# Building a nanobody interface against TonB, one substitution at a time

The target is the C-terminal part of the TonB protein from Flavobacterium segetis, and the binder is a nanobody of 117 residues. Residues are numbered sequentially along each chain as shown.

Target sequence: MTTELKKLFFPTYLHPEYPGGKKEFYTYLADTFKAPTNIKGQVIISFFVETDGTLNDFKIIKSINKEIDLAVIKVLVNALRWTPGQIDGVITRAKYTLPLTFQ

Starting binder sequence: QVQLAESGGGLVQPGGSLRLSCSASGGPDFFLNMGWYRQAPGKQRELVASISENRYGNTNYADSVKGRFTISRDNVEKRVYLEMNNLKPEDTAVYYCNARFLEDSYWGQGTQVTVSS

Predicted complex (target, then binder):
């Protein structure tokens, strides 16, 4: 199987990523997110990382409450530009799903 | 409920300027996108300009208004502005304010802009 044929069946995918990776992203979230007291549960939000690194098309997949949902989205829209995803070296918009658990 | 109030429309000569304003009351503390659409008689409503709520303030303009119209927003008051310069007769339309949050979209009642000699 040639290298070119292998690329047709097994494309190289790079996931979108916050500058500095997951550690820096969760540090940003911890430093900027102001949760109401006594919140337990999980919120799941999806969004697209655009080719310019901005976030768009937010969707609430799982909600704790409206106040938490708004607070998470506010933190995300104020984030630094992400590194966009790639398919075979071509920068492309890509979906990111973010679960946040509060214990 | 969410209410959008437009102002600033009117009659102006070709080459003139107008500034539209839209204020939102009720609903979420912020909208993810706010903008302006327009509809001339017998035509479909079309995007004029929009601005995103992010730290970079991304904008989108219809090709027909690029370089002539400028959208801006006041994040503190949930308000958006459209500065329209070098107006042409083909800009004559009802201009509608639009605000979006997640899957929800809200519309104002519209303000008439007429460009005529």
């Amino acid at each position: 199987m040639t290298t070119e044929l292998k690329k047709l069946f097994f494309p190289t995918y790079l996931h979108p990523e916050y500058p500095g990776g997951k550690k820096e992203f969760y540090t940003y979230l911890a430093d900027t997110f102001k949760a109401p007291t006594n919140i337990k549960g999980q919120v799941i939000i999806s969004f697209f990382v655009e080719t310019d690194g901005t976030l768009n098309d937010f969707k609430i997949i799982k909600s704790i409450n409206k106040e938490i949902d708004l607070a998470v989205i506010k933190v995300l829209v104020n984030a630094l530009r992400w590194t966009p995803g790639q398919i075979d070296g071509v920068i492309t918009r890509a979906k990111y799903t973010l679960p946040l658990t509060f214990q | 409920q969410v209410q959008l109030a437009e102002s600033g429309g009117g009659l102006v000569q070709p080459g003139g300027s107008l500034r539209l304003s839209c204020s939102a009351s009720g609903g979420p503390d912020f909208f993810l996108n706010m903008g302006w659409y327009r509809q001339a008689p017998g035509k479909q409503r079309e995007l004029v300009a929009s601005i995103s709520e992010n730290r970079y303030g991304n904008t989108n303009y219809a090709d027909s208004v690029k370089g002539r119209f400028t959208i801006s927003r006041d994040n503190v008051e949930k308000r958006v502005y459209l500065e329209m310069n070098n107006l042409k007769p083909e800009d004559t339309a009802v201009y509608y304010c639009n605000a979006r949050f997640l899957e929800d979209s809200y519309w104002g009642q519209g303000t008439q802009v007429t460009v005529s000699s």

Every structure here, and every effect of a substitution, is computed by modelling the interface; nothing has been measured.

## Trial 1: F30Y/E53Y

We begin with two substitutions made together. Phe30, in the binder's CDR1, packs on the target's Leu70, Ile73 and Lys74. Glu53, in CDR2, forms a salt bridge with the target's Lys74. Both become tyrosine, so one residue gains a hydroxyl and the other trades its charge for an aromatic ring.

The modelled interaction gets stronger, by a plain margin, and the pair is carried forward into the template. Tyr30 still packs on Leu70 and Lys74, and its side chain now hydrogen-bonds to the backbone of both. Tyr53 gives up the salt bridge but lies against Lys74 and Val77. Nearby, the binder's Leu32 picks up Ile73, while Arg55 loses its packing on Leu80. A likely reason is that tyrosine offers both a ring and a polar group, which suits a surface mixing greasy side chains with a lysine. The two changes arrive together, so neither can claim the gain.

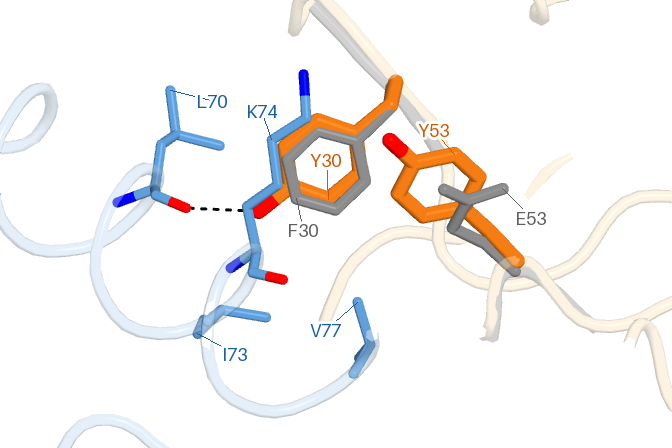
Close-up of F30Y/E53Y, with the old side chains in gray, the new ones in orange, and the target's Leu70, Ile73, Lys74 and Val77 in blue. Here and below, any dashes link polar atoms that lie close in one sampled model; the text goes by what most predictions agree on, which may be fewer bonds.

## Trial 2: F101Y

Now a single substitution in CDR3. The binder's Phe101 packs on the target's Leu70, and tyrosine keeps the ring while adding a hydroxyl.

This brings another plain predicted gain, and Tyr101 joins the template. The listed contact is the same as before: the ring rests on Leu70. The contacts therefore don't explain the improvement. Perhaps the hydroxyl is simply more at ease at the edge of an interface, where water is close, but that is a guess.

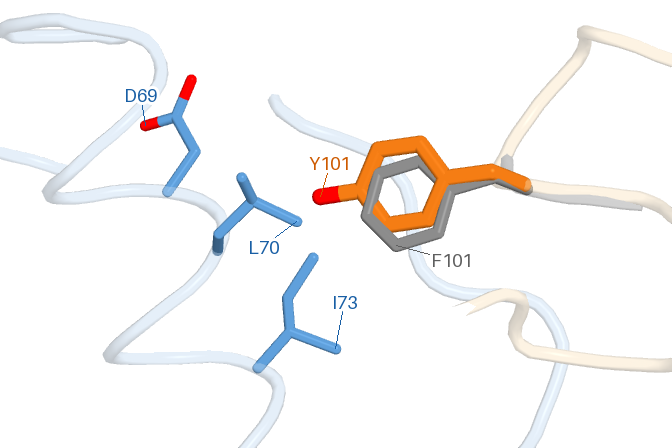
Close-up of F101Y, with the target's Asp69, Leu70 and Ile73.

## Trial 3: Y53L/Y101F

Here two tyrosines lose their hydroxyls, and one loses its ring as well. The binder's Tyr53 touches the target's Lys74 and Val77; Tyr101 sits on Leu70. They become leucine and phenylalanine.

The pair is predicted to be harmful, with a large loss, and the template stays as it is. The model no longer places either new side chain with confidence. Trial 2, read backwards, already counts against Phe101. Leu53 may add to the damage, since it is greasy but has no ring to lay against a lysine, yet this trial cannot separate the two.

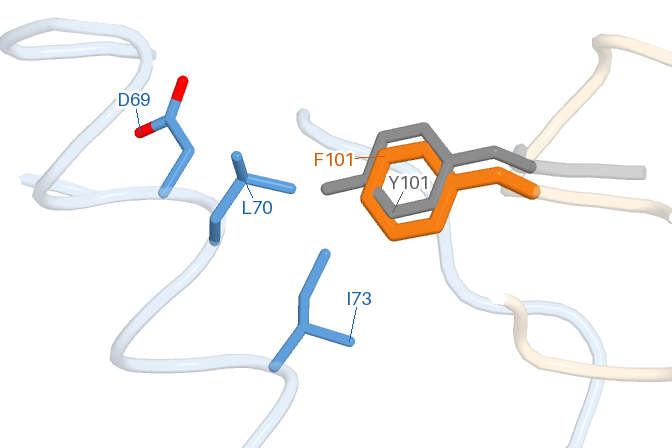
Close-up of Y101F, with the target's Asp69, Leu70 and Ile73.

## Trial 4: R55T/Y101F

Phe101 returns, this time with a change at Arg55 in CDR2. Arg55 is a busy residue: its backbone hydrogen-bonds with the backbone of the target's Val77, its side chain hydrogen-bonds to the backbone of Asn78, and it packs on Asn78 too. Threonine is much shorter and carries no charge.

The modelled interaction gets much weaker, so the template is unchanged. Phe101 still packs on Leu70, whereas Thr55 only grazes Val77 and Asn78, and the hydrogen bonds are gone. That points towards the lost arginine as a main cause, probably because threonine is too short to replace it, although the substitutions are not tested apart.

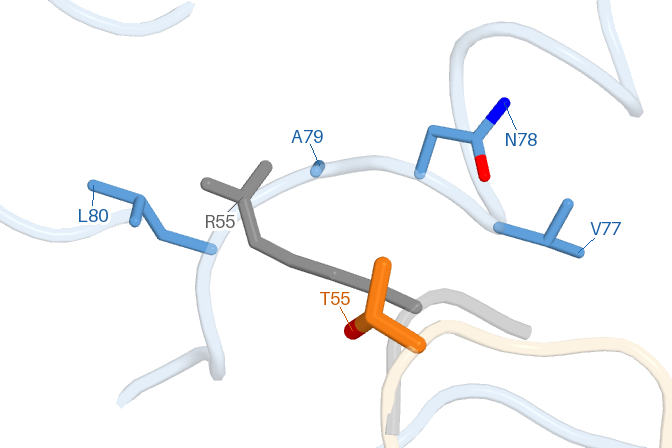
Close-up of R55T, with the target's Val77, Asn78, Ala79 and Leu80.

## Trial 5: Y56N

One position over in CDR2, the binder's Tyr56 packs on the target's Thr54 and Arg81, and its side chain hydrogen-bonds to the backbone of Arg81. Asparagine stays polar but is smaller and has no ring.

A large predicted loss follows, and Tyr56 stays. The model finds no reliable placement for Asn56. Because this substitution stands alone, the loss belongs to it. The likely reason is size: asparagine cannot cover the surface that the tyrosine ring covers.

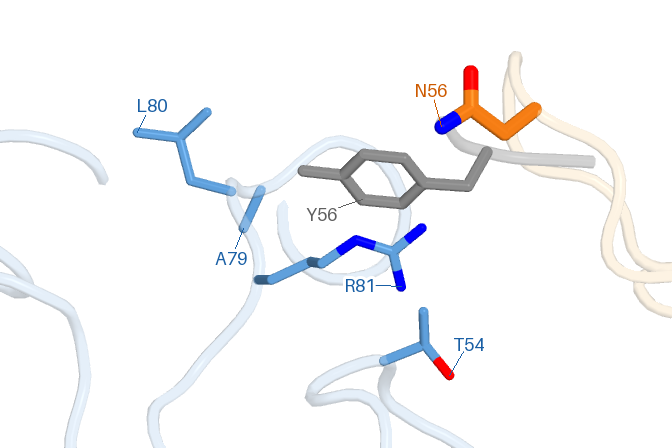
Close-up of Y56N, the variant laid onto the earlier design's pose, with the target's Thr54, Ala79, Leu80 and Arg81.

## Trial 6: Y53E/Y101H

This trial puts glutamate back at position 53, where the starting design had it, and places histidine at 101. In the template, the binder's Tyr53 packs on the target's Lys74 and Val77, and Tyr101 packs on Leu70. On paper, Glu53 could pair with Lys74 again.

The outcome is a large predicted loss, and the template holds. Neither Glu53 nor His101 is positioned with any certainty, so the old salt bridge does not reappear. One possible reason is that both replacements are more polar than tyrosine beside greasy Val77 and Leu70. How the blame divides is unknown.

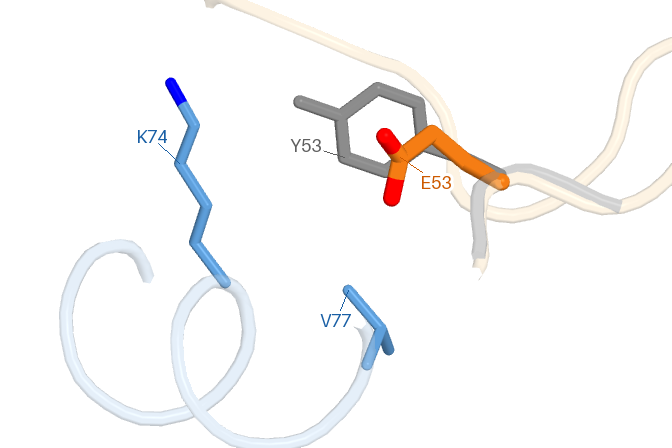
Close-up of Y53E, the variant laid onto the earlier design's pose, with the target's Lys74 and Val77.

## Trial 7: Y30T/R55Y

Two well-connected residues change at once. The binder's Tyr30 packs on the target's Leu70, Ile73 and Lys74, and its side chain hydrogen-bonds to the backbone of Leu70 and Lys74. Arg55 holds Val77 and Asn78 through the bonds described in trial 4. Position 30 becomes threonine, and position 55 becomes tyrosine.

The pair is predicted to be strongly harmful and is not kept. Confidence in the placement of both residues disappears. Threonine lacks the ring at 30, and tyrosine lacks the positive charge at 55; either could matter, and the trial does not say which does.

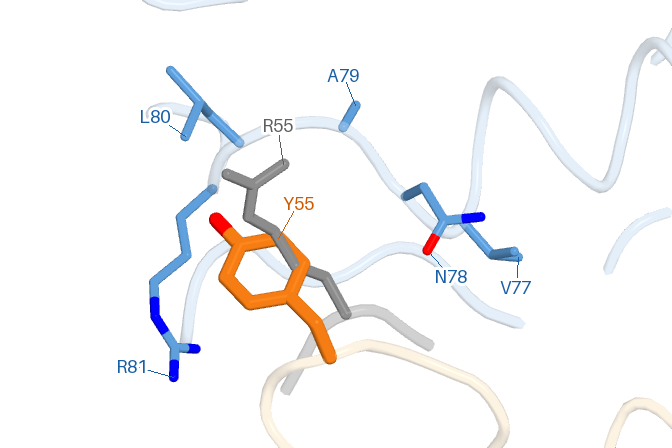
Close-up of R55Y, the variant laid onto the earlier design's pose, with the target's Val77, Asn78, Ala79, Leu80 and Arg81.

## Trial 8: N54Q/Y101R

The binder's Asn54, in CDR2, packs on the target's Val77. Glutamine has the same chemistry with a slightly longer chain. In CDR3, Tyr101 gives up its place on Leu70 to arginine, which is long and charged.

Again the modelled interaction gets far weaker, and the template remains. Neither new side chain settles into a trustworthy position. A charged arginine is an unlikely match for greasy Leu70, which may be part of the story, but the contribution of Gln54 stays open.

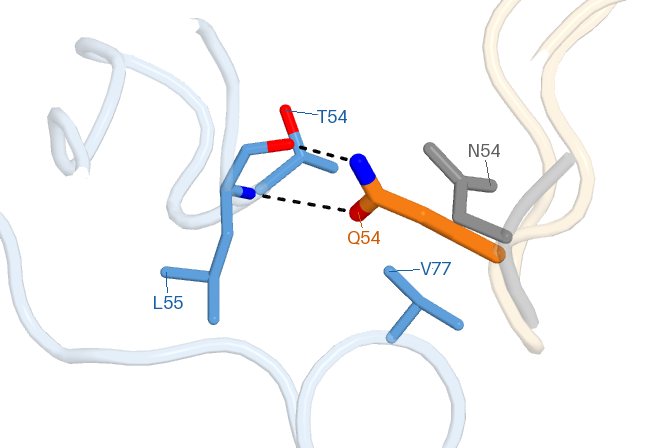
Close-up of N54Q, with the target's Thr54, Leu55 and Val77.

## Trial 9: N54S

Position 54 now changes alone. The binder's Asn54 packs on the target's Val77, and serine is a smaller polar residue.

Small as the substitution looks, it brings a large predicted loss, and Asn54 is retained. Ser54 still packs on Val77. What disappears is next door: the backbone hydrogen bond between the binder's Arg55 and Val77. Losing that bond may account for part of the drop, which would mean that residue 54 also matters through its neighbour.

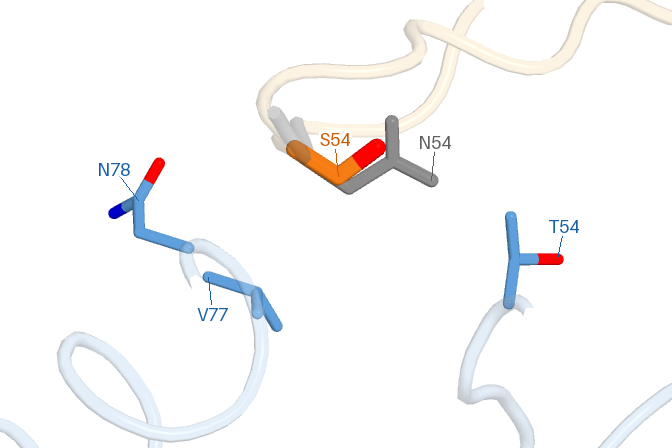
Close-up of N54S, with the target's Thr54, Val77 and Asn78.

## Trial 10: E103D

Next comes a position in CDR3 where the binder's Glu103 has no steady contact with the target. Aspartate keeps the negative charge on a shorter side chain.

The substitution is predicted to be harmless: the result is about level with the template, which stays as it was. Asp103 makes only a glancing contact with the target's Lys59. With the charge unchanged and so little contact before or after, a flat result is unsurprising.

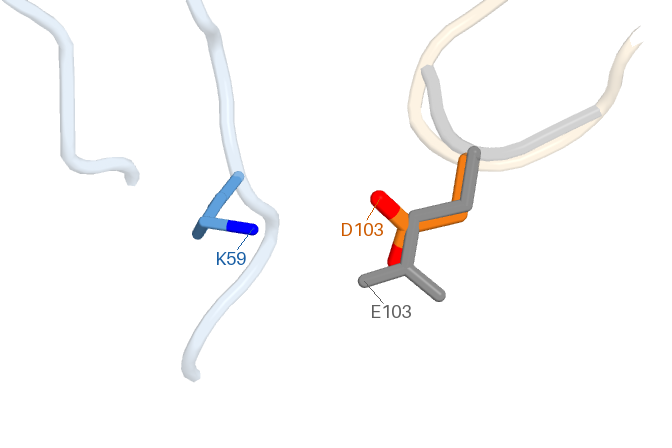
Close-up of E103D, with the target's Lys59.

## Trial 11: N54S/Y56R

Ser54 comes back, now accompanied by arginine at 56. In the template, the binder's Asn54 packs on the target's Val77; Tyr56 packs on Thr54 and Arg81 and hydrogen-bonds through its side chain to the backbone of Arg81.

The pair shows a large predicted loss and is dropped. Both new residues lack a dependable position. Trial 9 shows that Ser54 is costly by itself, so Arg56 cannot be judged separately here. Still, bringing a positive charge towards the target's Arg81 could plausibly cause repulsion.

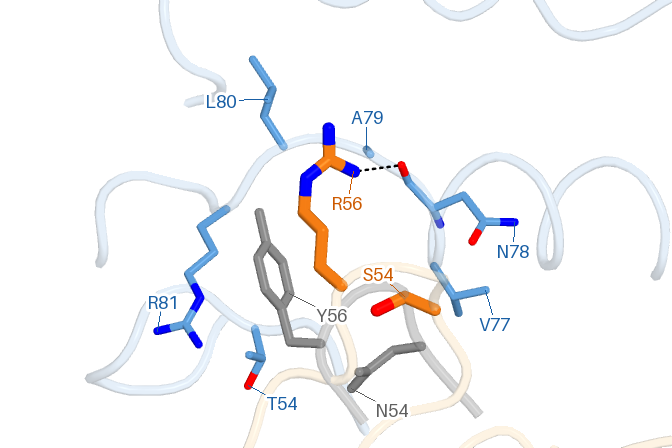
Close-up of N54S/Y56R, with the target's Thr54, Val77, Asn78, Ala79, Leu80 and Arg81.

## Trial 12: L102Y

The binder's Leu102, in CDR3, packs on the target's Phe58. Tyrosine has been welcome at other positions; here it would put a larger, more polar side chain next to that phenylalanine.

It is predicted to be very harmful, and Leu102 stays in the template. Tyr102 has no convincing position in the model. The substitution is alone, so the effect is its own, and the likely reason is that the space filled by leucine does not suit a bulkier residue with a hydroxyl.

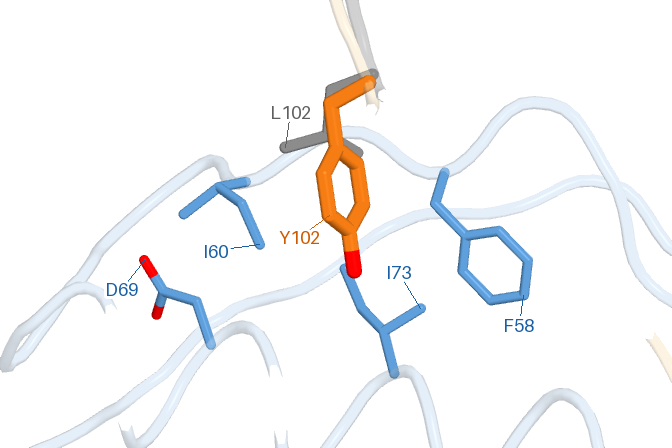
Close-up of L102Y, the variant laid onto the earlier design's pose, with the target's Phe58, Ile60, Asp69 and Ile73.

## Trial 13: N58K

The binder's Asn58, in CDR2, hydrogen-bonds to the target's Asp52. Lysine brings a positive charge towards that negative one.

There is a predicted loss, plain but not among the largest, and Asn58 is kept. Yet the expected salt bridge between Lys58 and Asp52 does form, and the binder's Arg55 even gains packing on Leu80. The contacts don't explain the loss. At most, the trial says that an added salt bridge is no guarantee of a better interface.

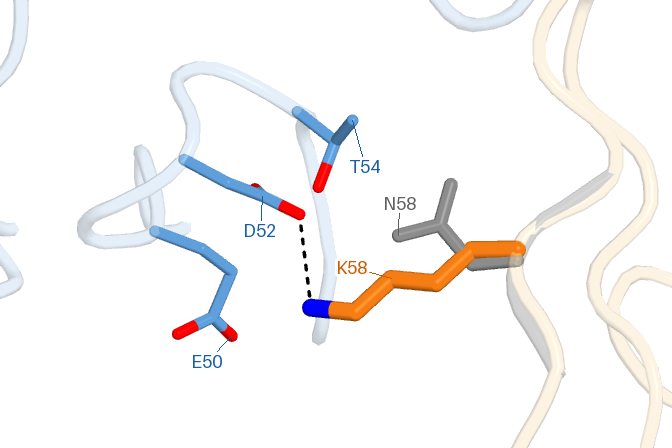
Close-up of N58K, with the target's Glu50, Asp52 and Thr54.

## Trial 14: Y30T/L102Y

Two earlier substitutions meet. The binder's Tyr30 packs on the target's Leu70, Ile73 and Lys74 and hydrogen-bonds to the backbone of Leu70 and Lys74, while Leu102 packs on Phe58. They become threonine and tyrosine.

The modelled interaction weakens greatly, and the template does not move. Neither replacement is placed reliably. Tyr102 is already harmful alone in trial 12, so this result adds little about Thr30, which has yet to appear by itself.

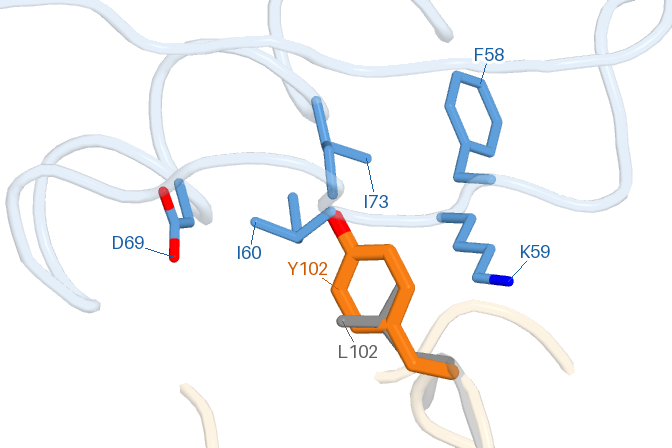
Close-up of L102Y, the variant laid onto the earlier design's pose, with the target's Phe58, Lys59, Ile60, Asp69 and Ile73.

## Trial 15: Y30L/Y53Q

Both tyrosines from trial 1 change here. The binder's Tyr30 has the contacts just described, and Tyr53 packs on the target's Lys74 and Val77. Leucine keeps position 30 greasy, and glutamine keeps position 53 polar.

A plain predicted loss results, and both tyrosines remain. Leu30 keeps only Lys74, and Gln53 just brushes Val77. There is some compensation: Arg55 packs on Leu80, and Tyr101 and Leu102 both reach Ile73. It is evidently not enough, perhaps because each replacement supplies only half of what tyrosine offers. The pair is not split.

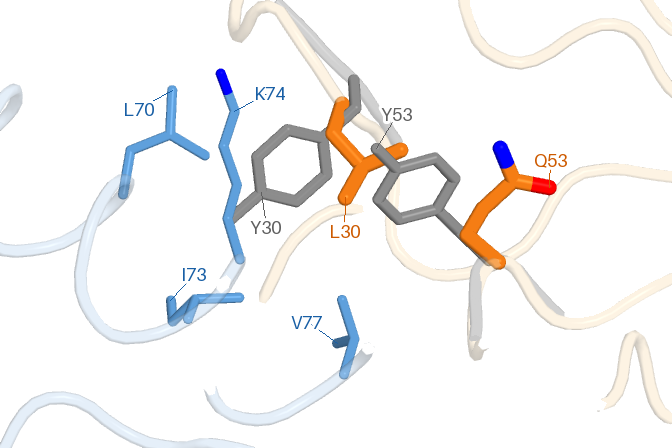
Close-up of Y30L/Y53Q, with the target's Leu70, Ile73, Lys74 and Val77.

## Trial 16: Y101S

Finally, the binder's Tyr101, which packs on the target's Leu70, is cut down to serine. The hydroxyl stays and the ring goes.

The loss is predicted to be large, and Tyr101 keeps its place. Ser101 has no settled position in the model. Serine is probably too small to cover Leu70, so a hydroxyl without the ring is not enough.

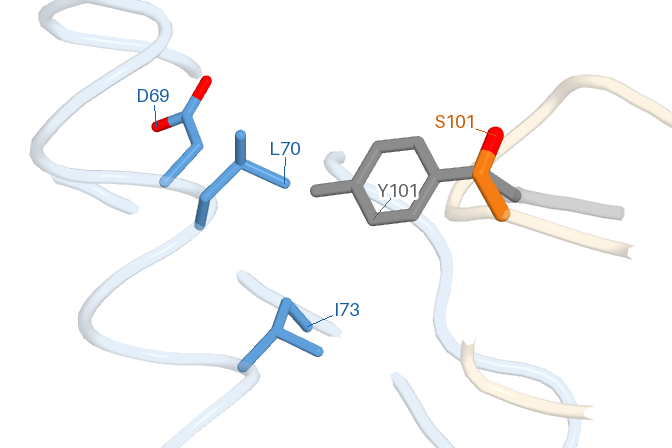
Close-up of Y101S, with the target's Asp69, Leu70 and Ile73.

## The design that remains

The overall best is the template from trial 2, which carries F30Y/E53Y/F101Y. It is predicted to be far better than the starting design, though confidence in its modelled interface is only moderate.

Final binder sequence: QVQLAESGGGLVQPGGSLRLSCSASGGPDYFLNMGWYRQAPGKQRELVASISYNRYGNTNYADSVKGRFTISRDNVEKRVYLEMNNLKPEDTAVYYCNARYLEDSYWGQGTQVTVSS

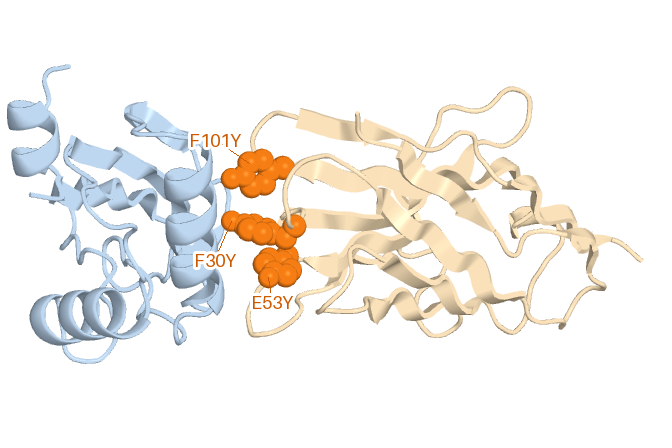
The whole final complex, with the target in pale blue, the binder in pale orange, and the side chains that differ from the start as orange spheres.

## What this target wants from a binder

The predictions favor an aromatic residue with a hydroxyl at binder positions 30, 53 and 101, facing the target's Leu70, Ile73, Lys74 and Val77. The evidence is firmest at 101, where tyrosine beats phenylalanine and serine in single substitutions. At 30 and 53 every test comes in a pair, so the preference is likely rather than isolated.

Tyr56 looks important beside the target's Thr54 and Arg81: asparagine fails there alone. Arg55 appears to anchor Val77 and Asn78, but its replacements are tried only in company. Asn54 is sensitive even to serine, and Asn58 is better left facing Asp52 than changed to lysine. Leu102 should stay greasy and compact against Phe58, as tyrosine is costly there. Position 103 tolerates aspartate, with nothing gained.

What to avoid, on these predictions, is shrinking the residues that cover the surface, assuming that tyrosine helps everywhere, or counting on a new salt bridge to improve the whole.